# Fitting a minibinder to a HicB-like antitoxin

The surface this binder covers runs from a set of beta strands onto the neighboring helices, with methionine, leucine and valine side chains exposed between acidic patches. It belongs to a HicB-like antitoxin domain-containing protein from Oscillospiraceae.

Target sequence: MKLVYPVIFTEDPAGGYMAYVPDLEINTQGEDLAEAIAMARDAMGLVGIDMEDDGKPFPAPSQHVDCPTGGIVSLVDVDLVAYRSS

Starting minibinder, 74 residues: MNPLVELARRMVKKGEASELREILKEAFNPDVDAEEVLEEAKELKEATKDPRKKKTLEYLIKFFERLIERRKRR

The predicted pose of the binder on its target:
């Protein structure tokens, strides 16, 4: 199963980035944008394998998300088959 | 009572999928003592033998270490 969701990244005034996955309603973070993307991918993988094991349906990816001023929206993907073996 | 500590304990004991998602939904709540969550995640990681639960707890440890560090800079 391959998941793709939009993720909203916002800069934290104390440094680093906060990340929010609206379709899953999960928050994560990183000390820079690259780490925030990796942490978001990991969170999606961990949540995704739990949902898959429980037989829960995956929400459809939002086609549009509201982005705060100065924020970044990017698609983040994870392959749950590969994630289970990592 | 720390609700995220209770969710982490349930996540390890029951293995139900929704607890991690709920922890990450509420992870930035300023009324939650992040240091308590971090300490419990470390204890649970040492106690569990399930490799998948260990991986989830390692993620939470990293998450809350970063959050605590960031809050100290404010």
């Amino acid at each position: 199963m391959k998941l793709v969701y939009p993720v909203i990244f916002t800069e934290d005034p104390a440094g680093g980035y906060m990340a929010y996955v609206p379709d899953l309603e999960i928050n994560t973070q990183g000390e820079d944008l690259a780490e925030a993307i990796a942490m978001a991918r990991d969170a999606m993988g961990l949540v995704g394998i739990d949902m898959e094991d429980d037989g829960k349906p995956f929400p459809a990816p939002s086609q549009h998300v509201d982005c705060p001023t100065g924020g970044i929206v990017s698609l983040v993907d994870v392959d749950l088959v590969a994630y289970r073996s990592s | 009572m720390n609700p995220l500590v209770e969710l982490a304990r349930r996540m390890v004991k029951k293995g139900e999928a929704s607890e991690l998602r709920e922890i990450l939904k509420e992870a930035f709540n300023p009324d939650v003592d992040a240091e308590e969550v971090l300490e419990e995640a470390k204890e649970l990681k040492e106690a569990t033998k399930d490799p998948r639960k260990k991986k989830t707890l390692e993620y939470l440890i990293k998450f809350f270490e970063r959050l605590i560090e960031r809050r100290k800079r404010r």

The binder meets the target mainly through its second and fourth helices. All structures and binding effects here are computed, not measured. Each trial makes two substitutions in the parent, the best binder so far, and is compared with it.

## Trial 1

What comes of R to I at position 21 and R to L at position 66? Binder R21 touches target L24, I26 and V47, while R66 lies against target E31 and forms a salt bridge with E35.

Predicted binding is improved, and this variant becomes the parent. I21 contacts target E25 and V47, and L66 spans target Q29, E31, E35 and M39. Nonpolar packing may outweigh the lost polar bonds, though neither substitution can be credited alone.

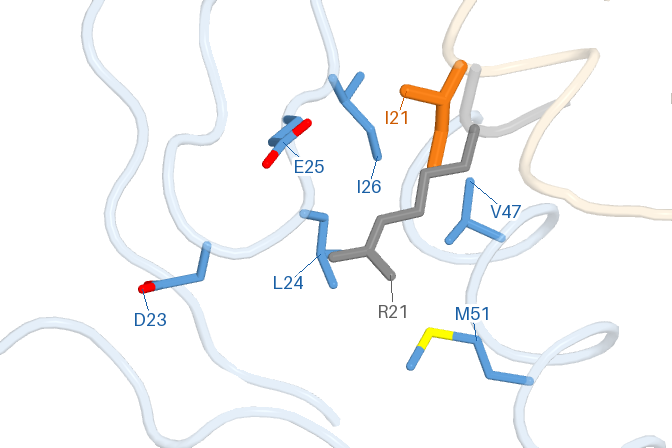
R to I at position 21, with the old side chain gray, the new one orange, and target residues including E25 and V47 blue. These views use one predicted model apiece and draw its polar contacts as dashes; a bond that most other predictions lack is treated as absent in the text.

## Trial 2

What about L to R at position 66 with L to E at position 67? Binder L66 covers target Q29, E31, E35 and M39, whereas L67 only grazes Q29.

The pair is computed to be strongly unfavorable. R66 reaches only target Q29 and E31, and binder F63 loses its backbone hydrogen bond to Q29. Less cover over target M39 is a plausible cause.

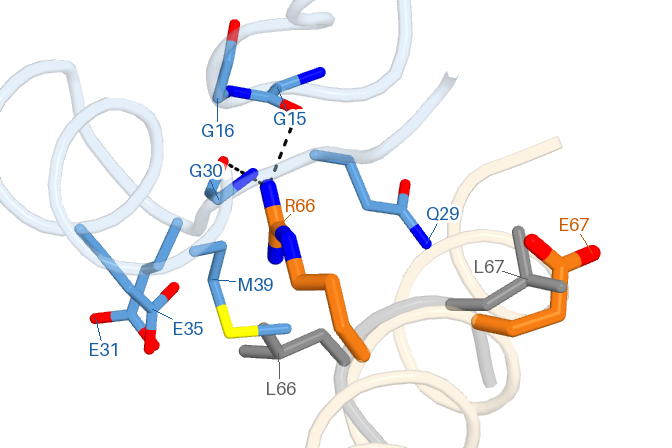
L to R at position 66 and L to E at position 67, near target Q29, E31 and M39.

## Trial 3

How do F to N at position 63 and L to E at position 66 fare? Binder F63 rests on target T28, Q29 and M39, sharing the last two with L66.

Predicted binding is sharply reduced. The variant cannot be placed reliably on the target, perhaps because polar side chains dismantle a hydrophobic patch on the fourth helix.

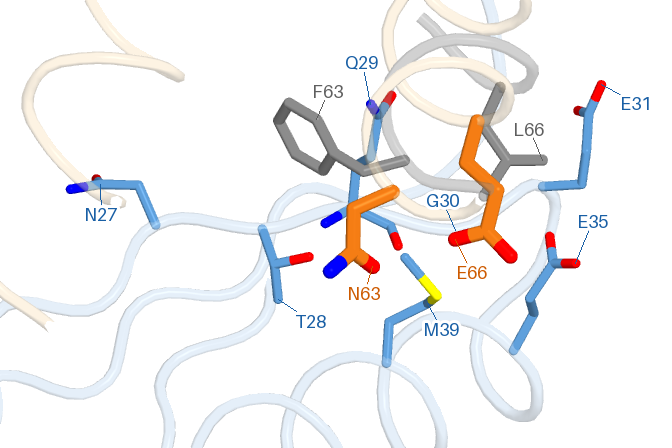
F to N at position 63 and L to E at position 66, laid onto the parent's pose near target Q29, E35 and M39.

## Trial 4

What follows from F to Y at position 63 and L to M at position 67? The parent's ring lies on target T28, Q29 and M39, and its leucine brushes Q29.

The predicted effect is negative. Both new residues keep those contacts, but binder F28 and R70 lose packing against target Q29. The added hydroxyl may disturb a close fit.

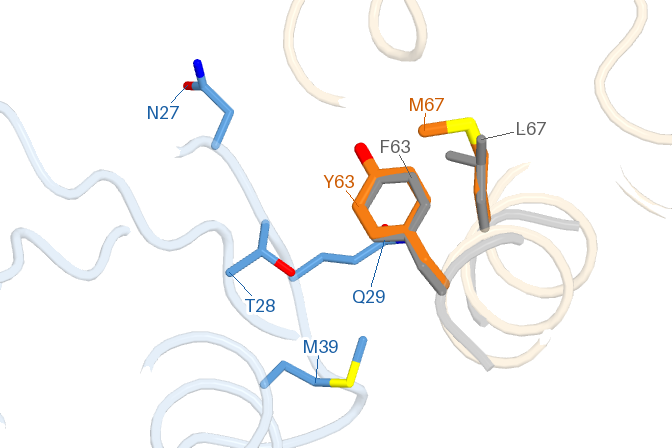
F to Y at position 63 and L to M at position 67, beside target T28, Q29 and M39.

## Trial 5

What do E to D at position 16 and L to Q at position 24 do? Binder E16, in a loop, skims target D50, and L24 lightly touches target I26, N27 and A43.

They are expected to reduce affinity. Q24 packs against target N27, but D16 sits near the target's acidic D50 and D54, where repulsion may contribute. Binder Y59 also loses its hydrogen bond to the target M39 backbone.

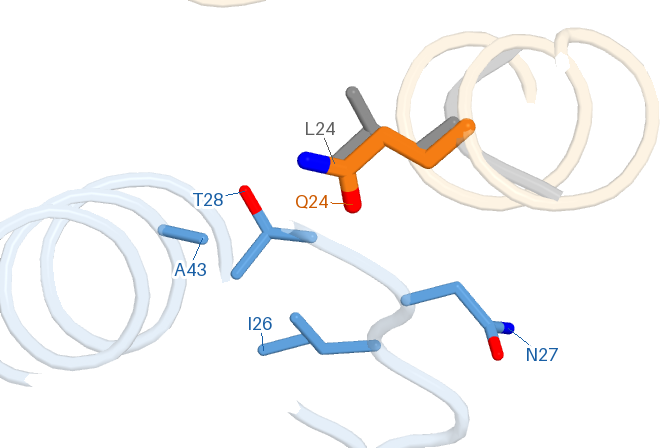
L to Q at position 24, near target I26, N27 and A43.

## Trial 6

How does the binder respond to Y to T at position 59 and L to Q at position 66? Its Y59 lies on target M39, D42, A43 and L46, hydrogen-bonding to T28 and the M39 backbone. Binder L66 also covers M39.

Predicted binding falls steeply. T59 and Q66 hydrogen-bond to target D42 and E35, respectively, but neither packs against M39. The new bonds apparently cannot replace the buried surface.

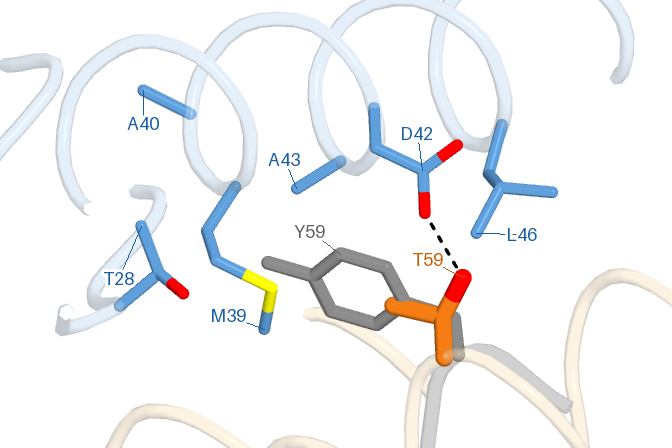
Y to T at position 59, among target M39, D42 and L46.

## Trial 7

What happens with E to I at position 16 and L to Q at position 67? The original residues make glancing contact with target D50 and Q29, respectively.

The combination is computed to be unfavorable. I16 finds no stable partner, Q67 still grazes target Q29, and binder R70 stops packing there. These small differences do not clearly explain the result.

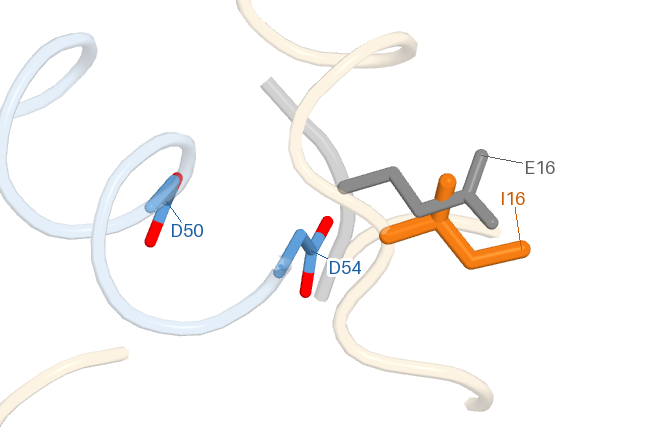
E to I at position 16, near target D50 and D54.

## Trial 8

What is the effect of F to D at position 63 and E to A at position 69? Binder F63 covers target T28, Q29 and M39, while E69 has no lasting contact.

The predicted effect is strongly negative. D63 hydrogen-bonds to target T28 and Q29 and still meets M39, and A69 brushes target E31. Burying a charge where the ring sat probably costs more than those bonds return.

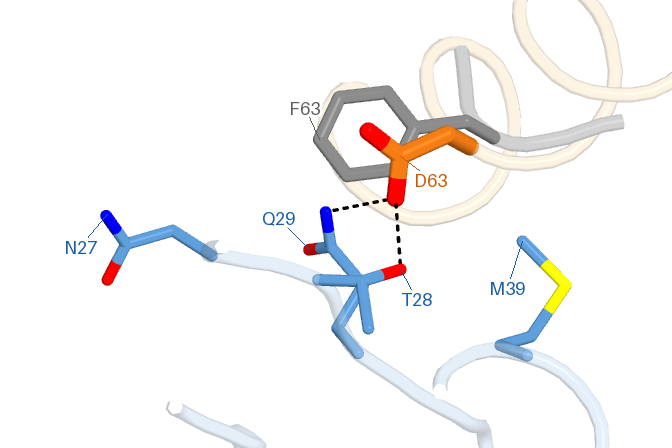
F to D at position 63, beside target T28, Q29 and M39.

## Trial 9

What if the substitution is F to L at both positions 28 and 63? Binder F28 lies across target M18, N27, T28 and Q29, and F63 links that surface to target M39.

This is expected to reduce affinity greatly. The binder adopts a different pose, with L28 on target A43 and L63 on target M39 and D42. Flat rings may fit the strands in a way that branched leucines cannot.

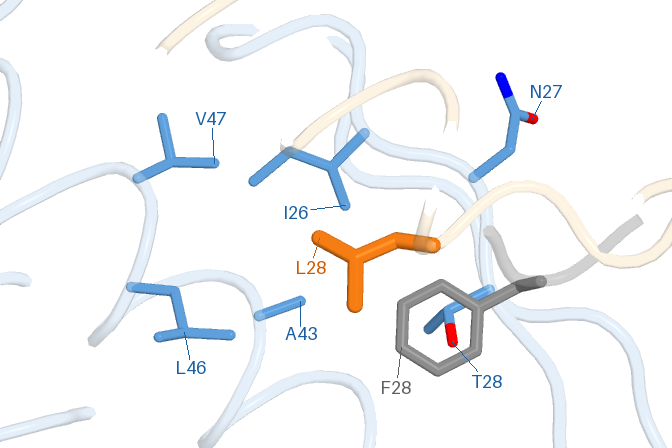
F to L at position 28, with the parent laid onto the new pose near target N27, T28 and A43.

## Trial 10

Where do A to E at position 17 and Y to L at position 59 lead? Binder A17 sits against target V47 and D50, and Y59 bridges target T28 and the helix carrying M39.

Predicted binding is reduced. In the altered pose, E17 has no stable contact and L59 meets target Y83. Either an acid near target D50 or the loss of tyrosine's hydrogen bonds could be responsible.

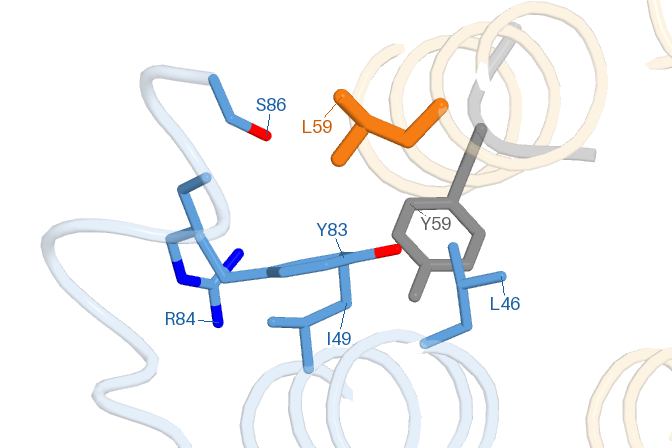
Y to L at position 59, with the parent laid onto the new pose near target L46 and Y83.

## Trial 11

How about K to R at position 55 and R to Q at position 74? Binder K55 touches target L46 and Y83 and hydrogen-bonds to S86. The terminal R74 forms a salt bridge with target D12 and touches A14.

The pair is expected to enhance affinity and is carried forward in the new parent. R55 keeps lysine's partners and adds a hydrogen bond to the target Y83 backbone, while Q74 hardly engages. Arginine's extra hydrogen-bond donors may help at 55, but the two effects are not separated.

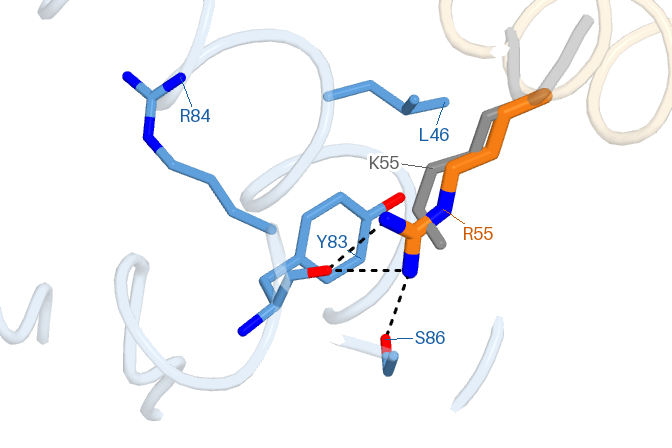
K to R at position 55, beside target L46, Y83 and S86.

## Trial 12

What results from E to L at position 16 and Y to F at position 59? Binder E16 skims target D50, and Y59 hydrogen-bonds to target T28 and the M39 backbone.

The result is computed to be highly unfavorable. L16 remains peripheral, but the pose shifts, F59 has no consistent contact, and binder R52 loses its salt bridge to target D50. This suggests that tyrosine's hydroxyl helps hold the helix in register.

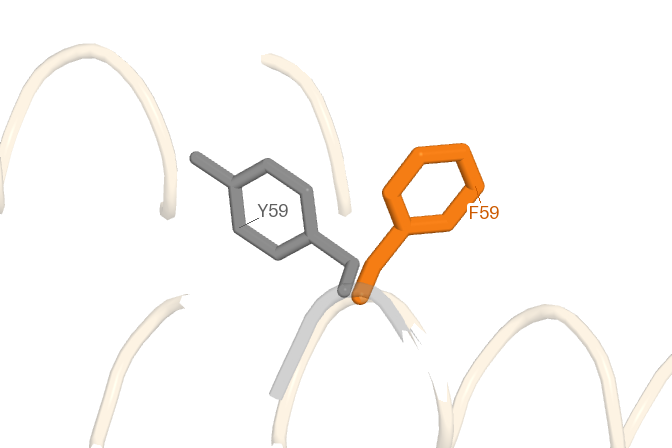
Y to F at position 59, with the parent laid onto the new pose and no target residue close enough to draw.

## Trial 13

How do G to F at position 15 and L to F at position 24 compare with the parent? Its G15 just reaches target D50, and its L24 brushes target I26 and N27.

The predicted effect is negative. F15 stays marginal, and F24 packs against target I26, N27 and A43, while binder F63 loses packing on target Q29. The extra bulk may displace neighbors, or the loop may need glycine's flexibility.

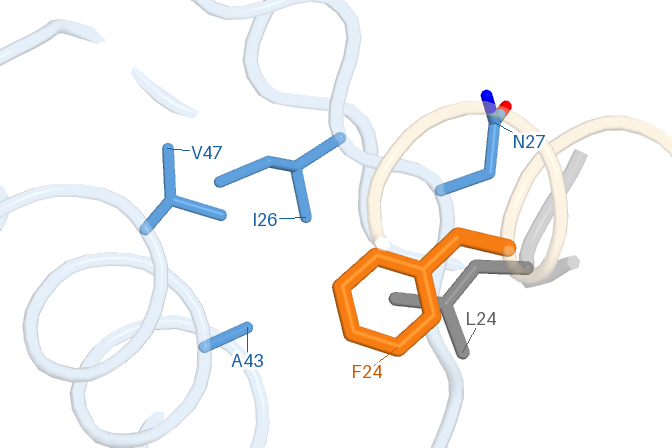
L to F at position 24, among target I26, N27 and A43.

## Trial 14

What do L to T at position 24 and L to E at position 67 bring? The first leucine lightly touches target I26 and N27, the second Q29.

Predicted binding is essentially unchanged, so the parent stays. T24 hydrogen-bonds to the target N27 backbone and E67 to target Q29, but binder Y59, F63 and R70 each lose a hydrogen bond. Gains and losses may cancel. Tolerance of E67 here also hints that R66 is the larger problem in trial 2.

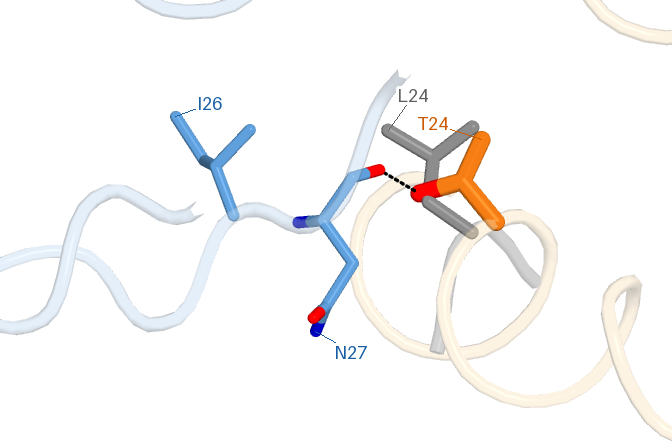
L to T at position 24, beside target I26 and N27.

## Trial 15

What about F to Y at position 63 with R to M at position 70? Binder F63 rests on target T28, Q29 and M39. Binder R70 forms a salt bridge with target D12 and hydrogen-bonds to Q29 and the Y17 backbone.

Expected affinity drops sharply. Y63 keeps the ring's contacts, but M70 merely packs against target D12 and Q29. The drop exceeds that of trial 4, which also has Y63, suggesting that arginine's polar bonds matter.

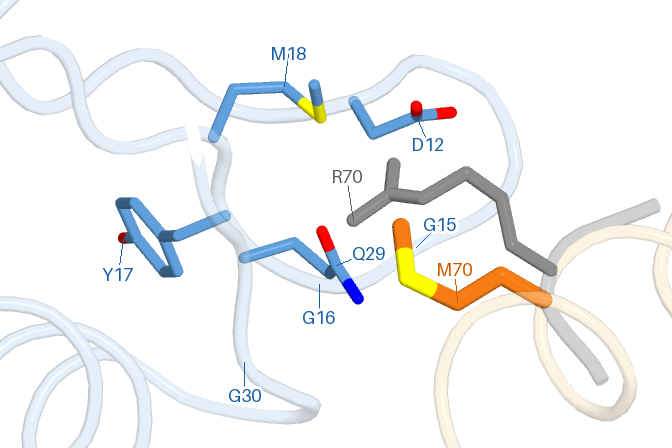
R to M at position 70, near target D12, Y17 and Q29.

## Trial 16

How do E to L at position 16 and R to K at position 73 play out? Binder E16 grazes target D50, while R73 hydrogen-bonds to the backbone of target A14 and G15.

Predicted binding is greatly reduced, and no reliable pose emerges. Lysine keeps the charge but may not reproduce arginine's bonds. However, L16 also appears in trial 12 and could contribute to both losses.

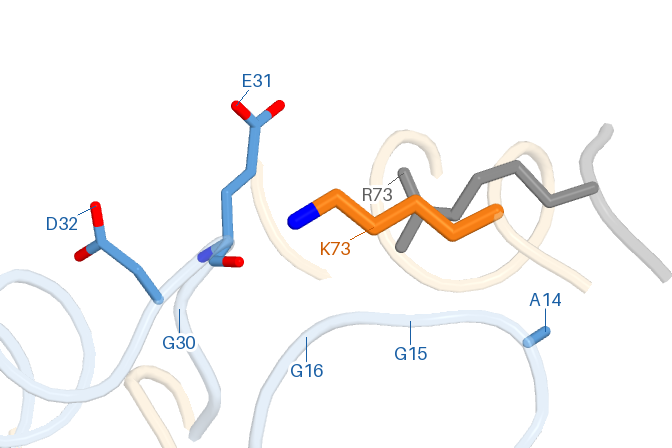
R to K at position 73, laid onto the parent's pose near target A14 and G15.

## Trial 17

What happens after L to S at position 24 and Q to I at position 74? Binder L24 skims target I26 and N27, and Q74 skims target D12 and A14.

The substitutions are computed to be unfavorable. Both new residues remain marginal, but binder Y59 and R70 lose hydrogen bonds to the target backbone, so the cost may be indirect.

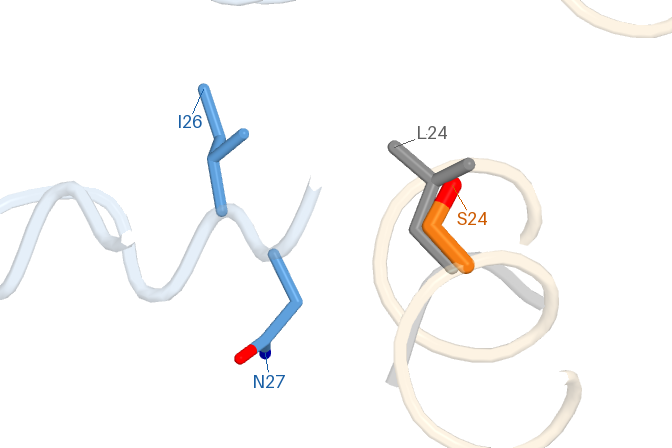
L to S at position 24, beside target I26 and N27.

## Trial 18

What comes of R to A at position 55 and R to Y at position 70? Binder R55 engages target L46, Y83 and S86, and R70 bonds to target D12, Y17 and Q29.

The predicted effect is large and negative, leaving the binder's placement uncertain. Removing polar anchors from both ends of the fourth helix is a likely reason.

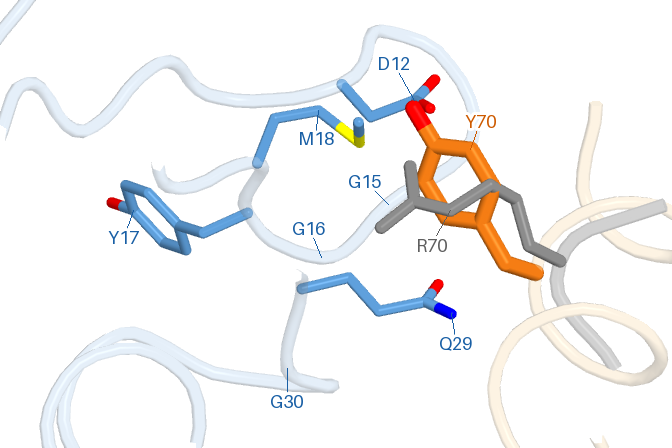
R to Y at position 70, laid onto the parent's pose near target D12, Y17 and Q29.

## What this target wants

The best design comes from trial 11 and differs from the start by I21, R55, L66 and Q74.

Final sequence: MNPLVELARRMVKKGEASELIEILKEAFNPDVDAEEVLEEAKELKEATKDPRKKRTLEYLIKFFELLIERRKRQ

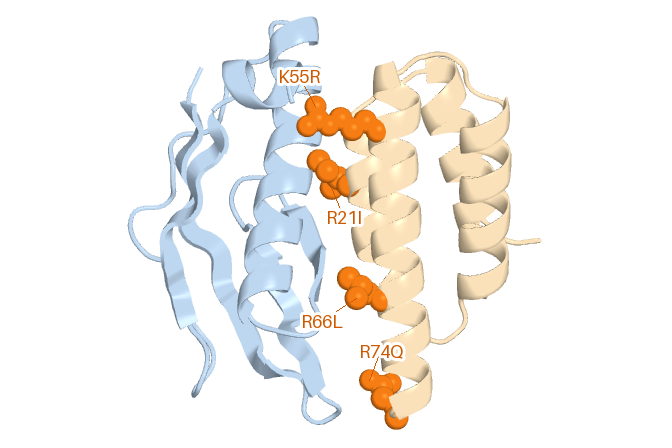
The final complex, with the target pale blue, the binder pale orange, and side chains that differ from the start as orange spheres.

The predictions favor a hydrophobic center, with binder Y59, F63 and L66 around target M39, binder F28 on the strands, and binder A17, L20 and I21 by target L46 and V47. They favor tyrosine at 59, where a hydroxyl has partners, but phenylalanine at 63.

Around that center, they favor arginines: binder R52 at target D50 and D53, R55 at target Y83 and S86, R70 at target D12, and R73 at the backbone of target A14 and G15. The salt bridge from position 74 appears dispensable.

Because the substitutions come in pairs, these preferences remain inferences. Still, the predictions argue against polar residues at 63 and 66, smaller replacements for the aromatic rings, extra bulk at 15 and 24 together, and giving up arginine at 70 or 73.